# Exploring a nanobody interface, replacement by replacement

The target is an integration host factor-like helix-two turn-helix domain-containing protein from Actinomycetota.

Target sequence: MEVPPLTPEQRLAALDKAAETRRRRAELLQQLKSGQLHLSEVLAQRDDPVIARTRASVLLRALPGIGEAKAARAMADIGIAPSRRVRGLGVHQTAALIALFG

Starting nanobody, numbered sequentially along the chain: QVQLVESGGGLVQPGGSLRLSCAASGFTPSIINMAWFRQAPGKEREGVSWLFVRIGYATYVDSVKDRFTISRHNANNTVYLQMNMLKPEDTAIYYCAALDSSGDGDGAEYFDYWGQGTQVTVSS

This is the structural model for those sequences.
Amino acid sequence: MEVPPLTPEQRLAALDKAAETRRRRAELLQQLKSGQLHLSEVLAQRDDPVIARTRASVLLRALPGIGEAKAARAMADIGIAPSRRVRGLGVHQTAALIALFG
Amino acid sequence: QVQLVESGGGLVQPGGSLRLSCAASGFTPSIINMAWFRQAPGKEREGVSWLFVRIGYATYVDSVKDRFTISRHNANNTVYLQMNMLKPEDTAIYYCAALDSSGDGDGAEYFDYWGQGTQVTVSS
């Protein structure tokens, strides 16, 4: 059974949603980079689908002074898989990240 | 090969204290978490306390916060669980567990090494 092709209207709506999601994530990451948001505040909003679907490594690398190597080391020390998304973090892993980065 | 042996369990009255010990032998530098789990009769095994050894951070399940303290003596690879203000609800078999650096997660299903358990009974 084939999946019906999207109508032009459905395709445009999907593109608009994707663009909005990218814009919201970029705004979030910029707020982390600037220090306007702390990691703890972002992780407290994990019910937000944009945050829930974001990789933990991406959030950590957005923090001031935290590059790929530091983010990977912290995740390895806590025991968080490199591909882990926020929705997949355990409660105690989350507490450990907040203890390290605030 | 890592082996974990718990001790210090026993019978205690409500409000009392016990200190559990977990002696680790065959310990490797790859261990990143040492934790205590417990299992009461008829219930699933639940996490009690986690010590993230590489970052020096301890966390607890809400029901034991401010009553239980996990600690480690570096020289002998022994982890302790100090249990104060014990309640009948704390009655369970207590297990020490360890997570290897290849592991991922904080639930029981993720832990690689387990002790045989020590019984704690809180009863008047």

Structures and binding changes alike are computed predictions, unconfirmed by measurement.

## The CDR loops and the target's helices

Problem: Trial 1 changes the binder's Ile32 to Ala, Phe52 to Asp and Gly105 to Arg. Ile32 grazes target residues 76–79, Phe52 rests on target Ile78, His92 and Ala96, and Gly105 hydrogen-bonds to target Gly79, backbone to backbone. How does this compare with the template, the best design so far?

Solution: It ranks far worse, with no reliable pose. Charge against a largely nonpolar patch may hurt, but the replacements cannot be judged separately.

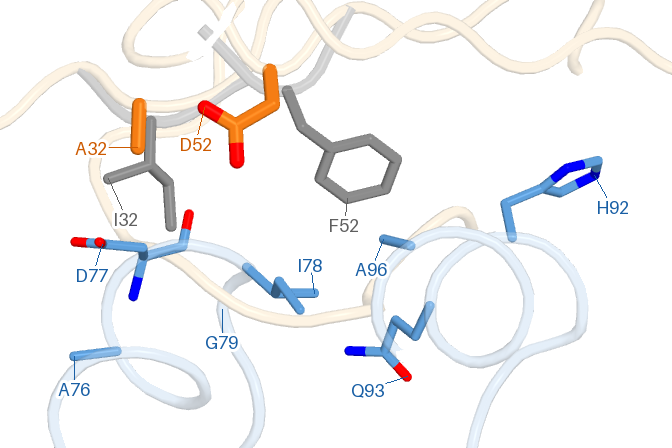
Phe52 to Asp and Ile32 to Ala, overlaid on the template's pose near target Ile78 and His92, with old side chains gray, new ones orange and target residues blue. In every panel, a dashed line is a polar contact in that particular model; the text counts only contacts that most of the models share.

Problem: Trial 2 changes only Gly105 to Asp, at the backbone link to target Gly79. What happens?

Solution: The design ranks far lower. Asp105 hydrogen-bonds to target Arg84 and Gln93, but the binder's Asp104 loses its salt bridge to Arg84, and its Asp106 loses contacts with target His92. Glycine may permit a loop shape that other residues disturb.

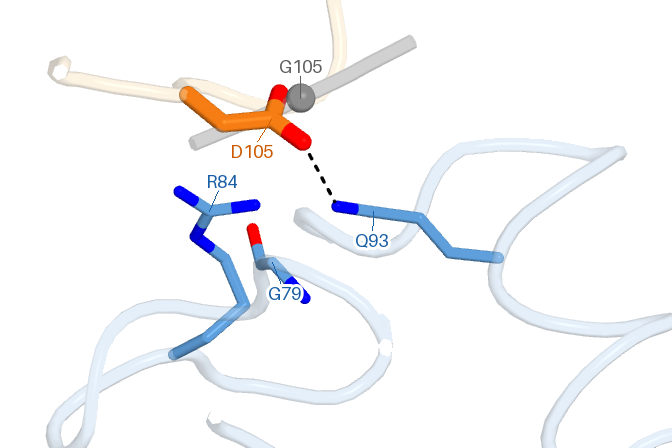
Gly105 to Asp, with target Gly79, Arg84 and Gln93.

Problem: Tyr57 lies across target Ala95, Ala96 and Ala99. What does Tyr57 to Asn do in trial 3?

Solution: It ranks worse. Asn57 reaches only Ala99, suggesting that a broad ring covers these small nonpolar side chains better than a short amide.

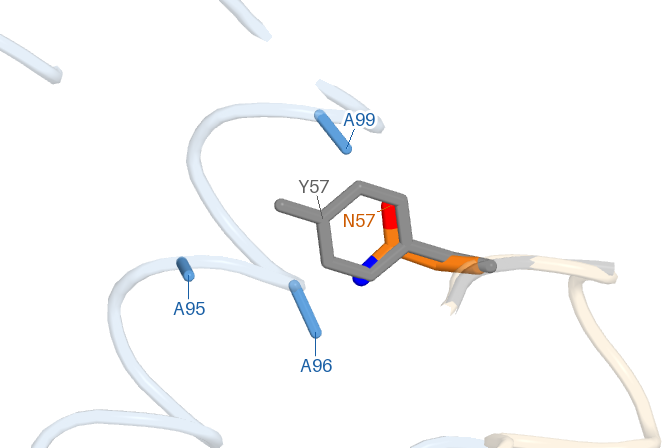
Tyr57 to Asn, with target Ala95, Ala96 and Ala99.

Problem: Trial 4 tries Phe52 to Met, against target Ile78, His92 and Ala96. Does the ranking move?

Solution: It falls far lower, and no dependable pose emerges. Methionine is also hydrophobic, but its flexible chain probably fits less well than a flat ring.

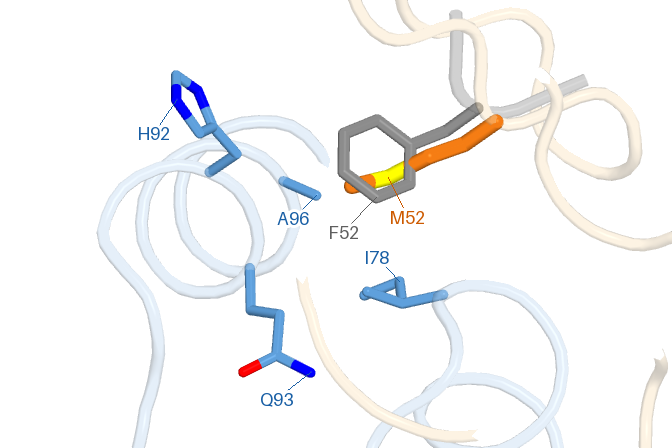
Phe52 to Met, with target Ile78, His92 and Ala96.

Problem: Trial 5 combines Ile55 to Tyr, Gly103 to Ile and Gly105 to Tyr. Ile55 contacts target Ala96 and Leu100, while Gly103 brushes target Gly79 and Gly105 bonds to it. How does the combination fare?

Solution: It ranks far worse, with no trustworthy pose. The added bulk may crowd the interface.

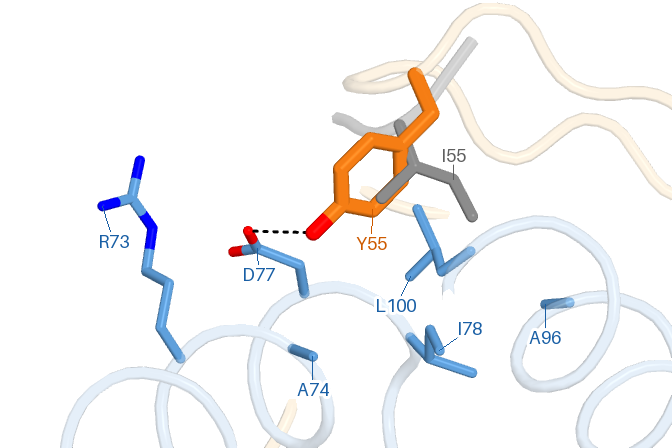
Ile55 to Tyr, with target Ile78, Ala96 and Leu100.

Problem: Trial 6 makes Phe52 to Arg, Ile55 to Val and Gly105 to Leu. Phe52 and Ile55 cover the patch around target Ala96, and Gly105 bonds to target Gly79. What follows?

Solution: The variant ranks far lower and has no convincing pose. Positions 52 and 105 are plausible causes, each having proved sensitive alone.

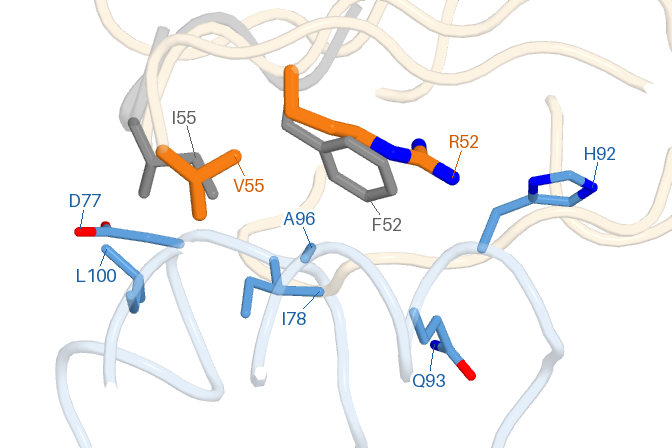
Ile55 to Val and Phe52 to Arg, overlaid on the template's pose near target Ile78, His92 and Leu100.

## CDR3 and its neighbouring loops

Problem: Asp104 touches target Ala81 and forms a salt bridge with target Arg84. How does Asp104 to Arg fare in trial 7?

Solution: It ranks better and becomes the template. Arg104 keeps the Ala81 contact and hydrogen-bonds to Arg84 through its own backbone, while the binder's Gly105 loses its bond to target Gly79. The contacts do not readily explain the gain, but the salt bridge appears dispensable.

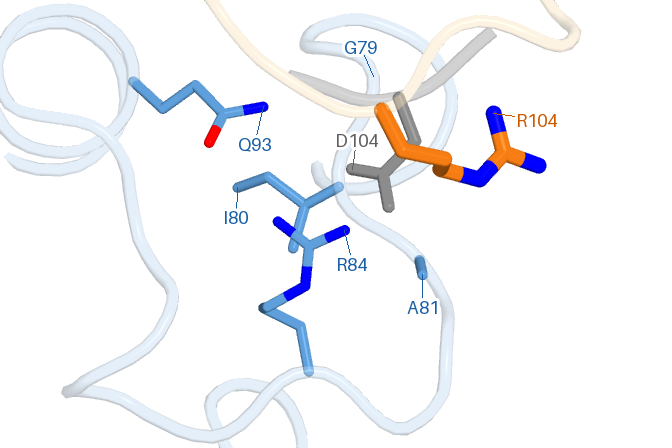
Asp104 to Arg, with target Ala81 and Arg84.

Problem: Trial 8 brings Ile32 to Trp, Ile55 to Asp and Asp106 to Ser. Ile32 skims target residues 76–79, Ile55 now contacts target Asp77, Ile78, Ala96 and Leu100, and Asp106 hydrogen-bonds to the backbone of target residues 91–93. Where does this rank?

Solution: It ranks far worse. The binder adopts a different pose, with Trp32 on target Leu63 and Pro64 and Asp55 bonded to target His38. Losing both nonpolar packing and backbone bonds may undermine the original site.

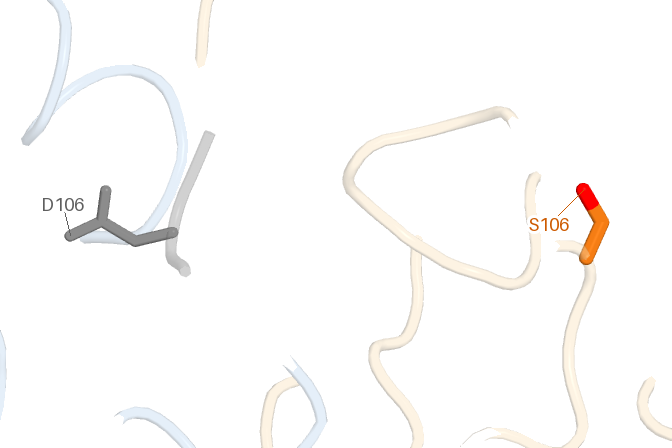
Asp106 to Ser, with the old binder overlaid on the new pose and no target residue near enough to draw.

Problem: Trial 9 introduces Ile32 to Lys, Tyr57 to Phe and Tyr110 to Asp. Ile32 grazes target residues 76–79, Tyr57 covers target Ala95, Ala96 and Ala99, and Tyr110 has no lasting contact. What is the result?

Solution: The design ranks higher, and all three replacements enter the template. Lys32 settles against target Ile78 and Gly79, Phe57 still covers the alanines, and Asp110 makes no stable contact. In CDR3, the backbones of Ser102 and Gly103 gain bonds to target Arg84, and Gly103 also to target Gln93, while Arg104 and Asp106 lose some contacts. Better loop seating may help, but no replacement can be credited individually.

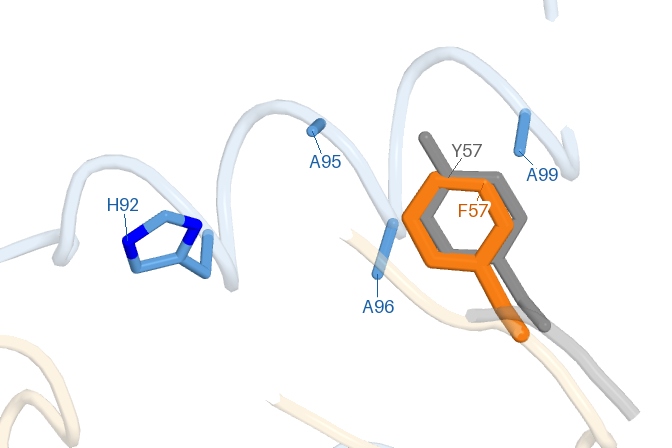
Tyr57 to Phe, with target Ala95, Ala96 and Ala99.

Problem: Trial 10 applies Lys32 to Asn, Asn33 to Ile and Gly103 to Arg. Lys32 leans on target Ile78 and Gly79, Asn33 brushes Ile78, and Gly103 bonds to target Arg84 and Gln93. How do these fare?

Solution: Together they rank far lower. Asn32 and Ile33 only skim the target, and Arg103 lacks the Gln93 bond. The binder's Arg104 also loses the bonds it makes in the template to the backbone of target Arg87 and Gly88, suggesting that CDR3 is displaced.

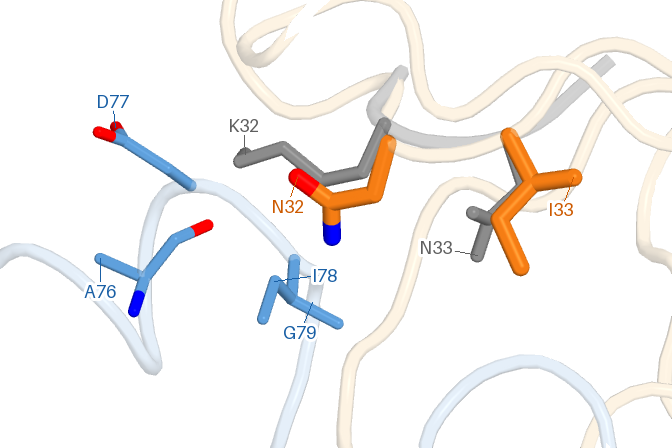
Lys32 to Asn and Asn33 to Ile, with target Asp77, Ile78 and Gly79.

Problem: The binder's Leu99 has no persistent target contact. What does Leu99 to Gly do in trial 11?

Solution: It ranks far worse. Gly99 makes no stable contact either, but binder residues 102–104 lose bonds to target Arg84, Gln93 and Gly88. Leucine probably supports CDR3's shape from within.

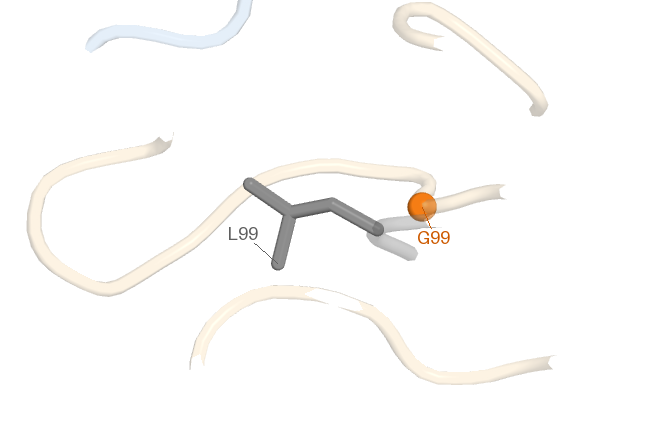
Leu99 to Gly, with no target residue near enough to draw.

## Around target Ile78 and His92

Problem: Trial 12 combines Lys32 to His, Phe52 to Asp and Ile55 to Arg. All three old residues touch target Ile78, with Phe52 also on target His92 and Ile55 on target Leu100. What happens?

Solution: The ranking is far lower, and no credible pose is found. Burying charges against nonpolar side chains is a likely cost.

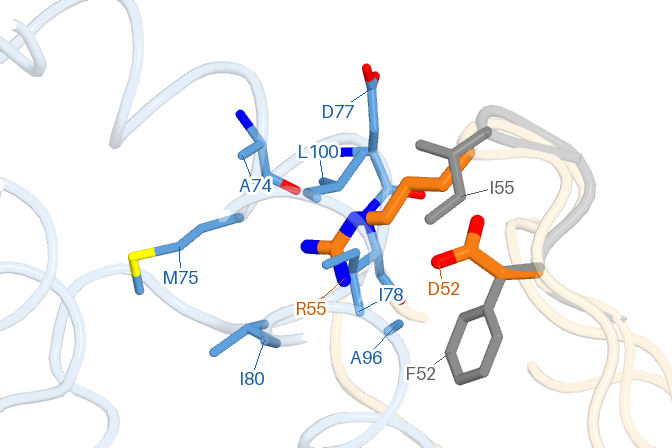
Phe52 to Asp and Ile55 to Arg, overlaid on the template's pose near target Ile78, Ala96 and Leu100.

Problem: Trial 13 makes Ile55 to Leu, Thr59 to Ser and Asp106 to Pro. Ile55 contacts target Asp77, Ile78 and Leu100, Thr59 hydrogen-bonds to target His92, and Asp106 bonds to the backbone of target Val91 and His92. How does this compare?

Solution: It ranks far worse, without a reliable pose. Proline stiffens the loop and cannot supply aspartate's side-chain bonds, though the milder replacements may also contribute.

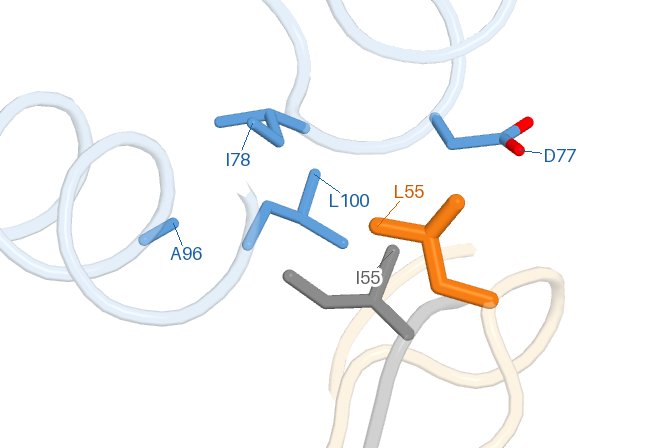
Ile55 to Leu, with target Asp77, Ile78 and Leu100.

Problem: Asn33 only brushes target Ile78. What comes of Asn33 to Leu in trial 14?

Solution: The design ranks better and takes over as the template. Leu33 has no lasting target contact, and the binder's Asp106 loses its bond to the backbone of target His92. The contacts leave this gain unexplained.

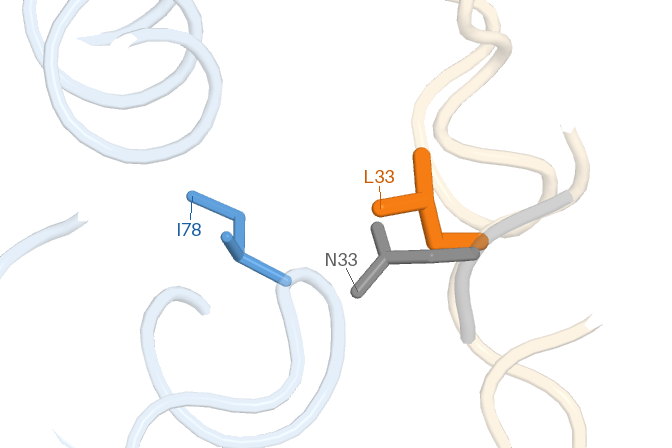
Asn33 to Leu, with target Ile78.

Problem: Phe52 now rests on target Ile78, His92, Gln93 and Ala96. How does Phe52 to Ser fare in trial 15?

Solution: It ranks lower. Ser52 hydrogen-bonds to His92, and the binder's Leu33, Phe57 and Thr59 close around that histidine. These contacts seem to compensate only partly for the missing ring.

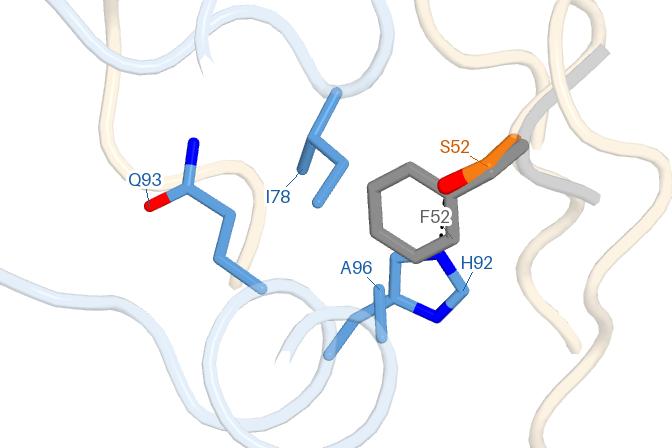
Phe52 to Ser, with target Ile78, His92 and Ala96.

## CDR3 beside target Arg84

Problem: Ser102 touches target Ala81 and bonds through its backbone to target Arg84. What does Ser102 to Ala do in trial 16?

Solution: It ranks about the same, so the template keeps serine. Ala102 loses the Ala81 contact but retains the backbone bond, suggesting that the hydroxyl matters little.

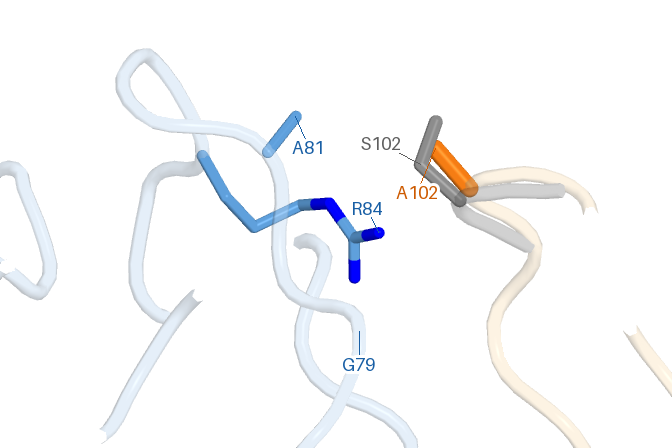
Ser102 to Ala, with target Ala81 and Arg84.

Problem: Arg104 lies near target Arg46, touches target Gly90 and hydrogen-bonds to the backbone of target Arg87, Gly88 and Leu89. What about Arg104 to Tyr, in trial 17?

Solution: The variant ranks worse. Tyr104 lies against target Arg84 and Gly88 without those bonds. Arginine's hydrogen-bond donors apparently outweigh any repulsion from Arg46.

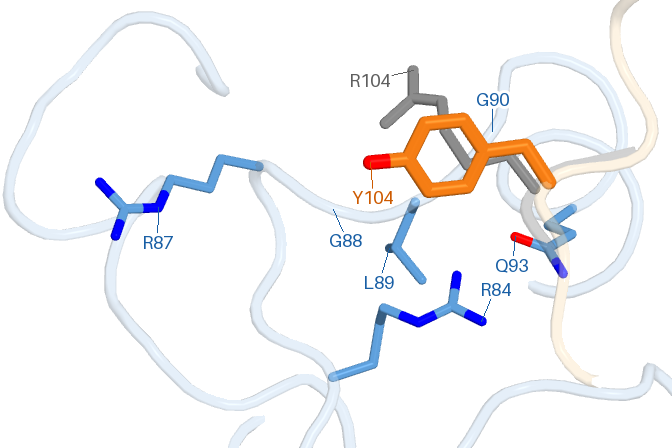
Arg104 to Tyr, with target Arg84, Arg87, Gly88 and Leu89.

Problem: Trial 18 combines Trp50 to Asn, Thr59 to Leu and Gly103 to Gln. Trp50 rests on target His92, Thr59 hydrogen-bonds to it, and Gly103's backbone bonds to target Gln93. Where does this land?

Solution: It ranks far lower, with no dependable pose. Stripping partners from His92 and constraining CDR3 could both contribute.

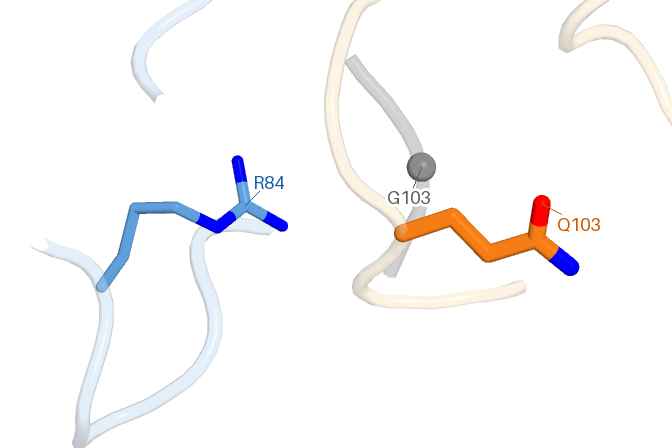
Gly103 to Gln, with target Arg84.

## What this target wants

The best design comes from trial 14 and carries Ile32 to Lys, Asn33 to Leu, Tyr57 to Phe, Asp104 to Arg and Tyr110 to Asp. It ranks far better than the start, and its interface is predicted with confidence.

Final sequence: QVQLVESGGGLVQPGGSLRLSCAASGFTPSIKLMAWFRQAPGKEREGVSWLFVRIGFATYVDSVKDRFTISRHNANNTVYLQMNMLKPEDTAIYYCAALDSSGRGDGAEDFDYWGQGTQVTVSS

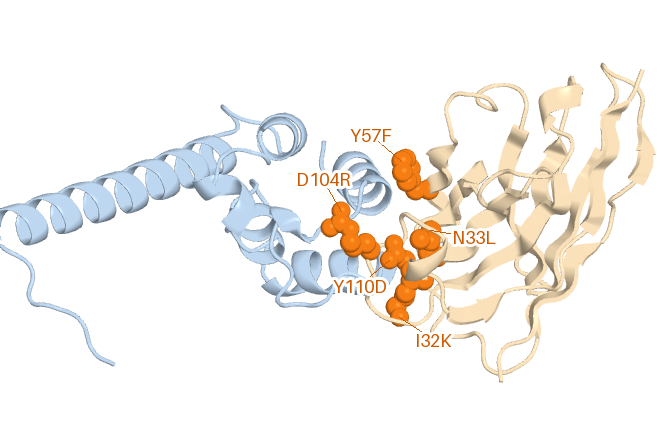
The final complex, with the target pale blue, the binder pale orange and side chains that differ from the start as orange spheres.

Against the target's helices, the predictions favor a largely nonpolar CDR2 face: Phe52 on target Ile78, His92 and Ala96, and an aromatic ring at 57 over the alanines. The best design also keeps Ile55 on target Leu100, Trp50 and Thr59 on target His92, and Arg54 salt-bridged to target Asp77, and adds Lys32 against target Ile78. None of these is tested alone.

In CDR3, the predictions favor Arg104 reaching the backbone of target residues 87–89, with Asp106 retained beside target Val91. Serine or alanine suits position 102. Leucine is favored at 33 and 99, despite making no lasting target contact.

The predictions disfavor replacing Gly105, shrinking Leu99 to glycine or removing the rings at 52 and 57. Designs that replace Gly103 or Asp106, or put charge at 52 or 55, also rank far lower, although that evidence comes only from combined replacements.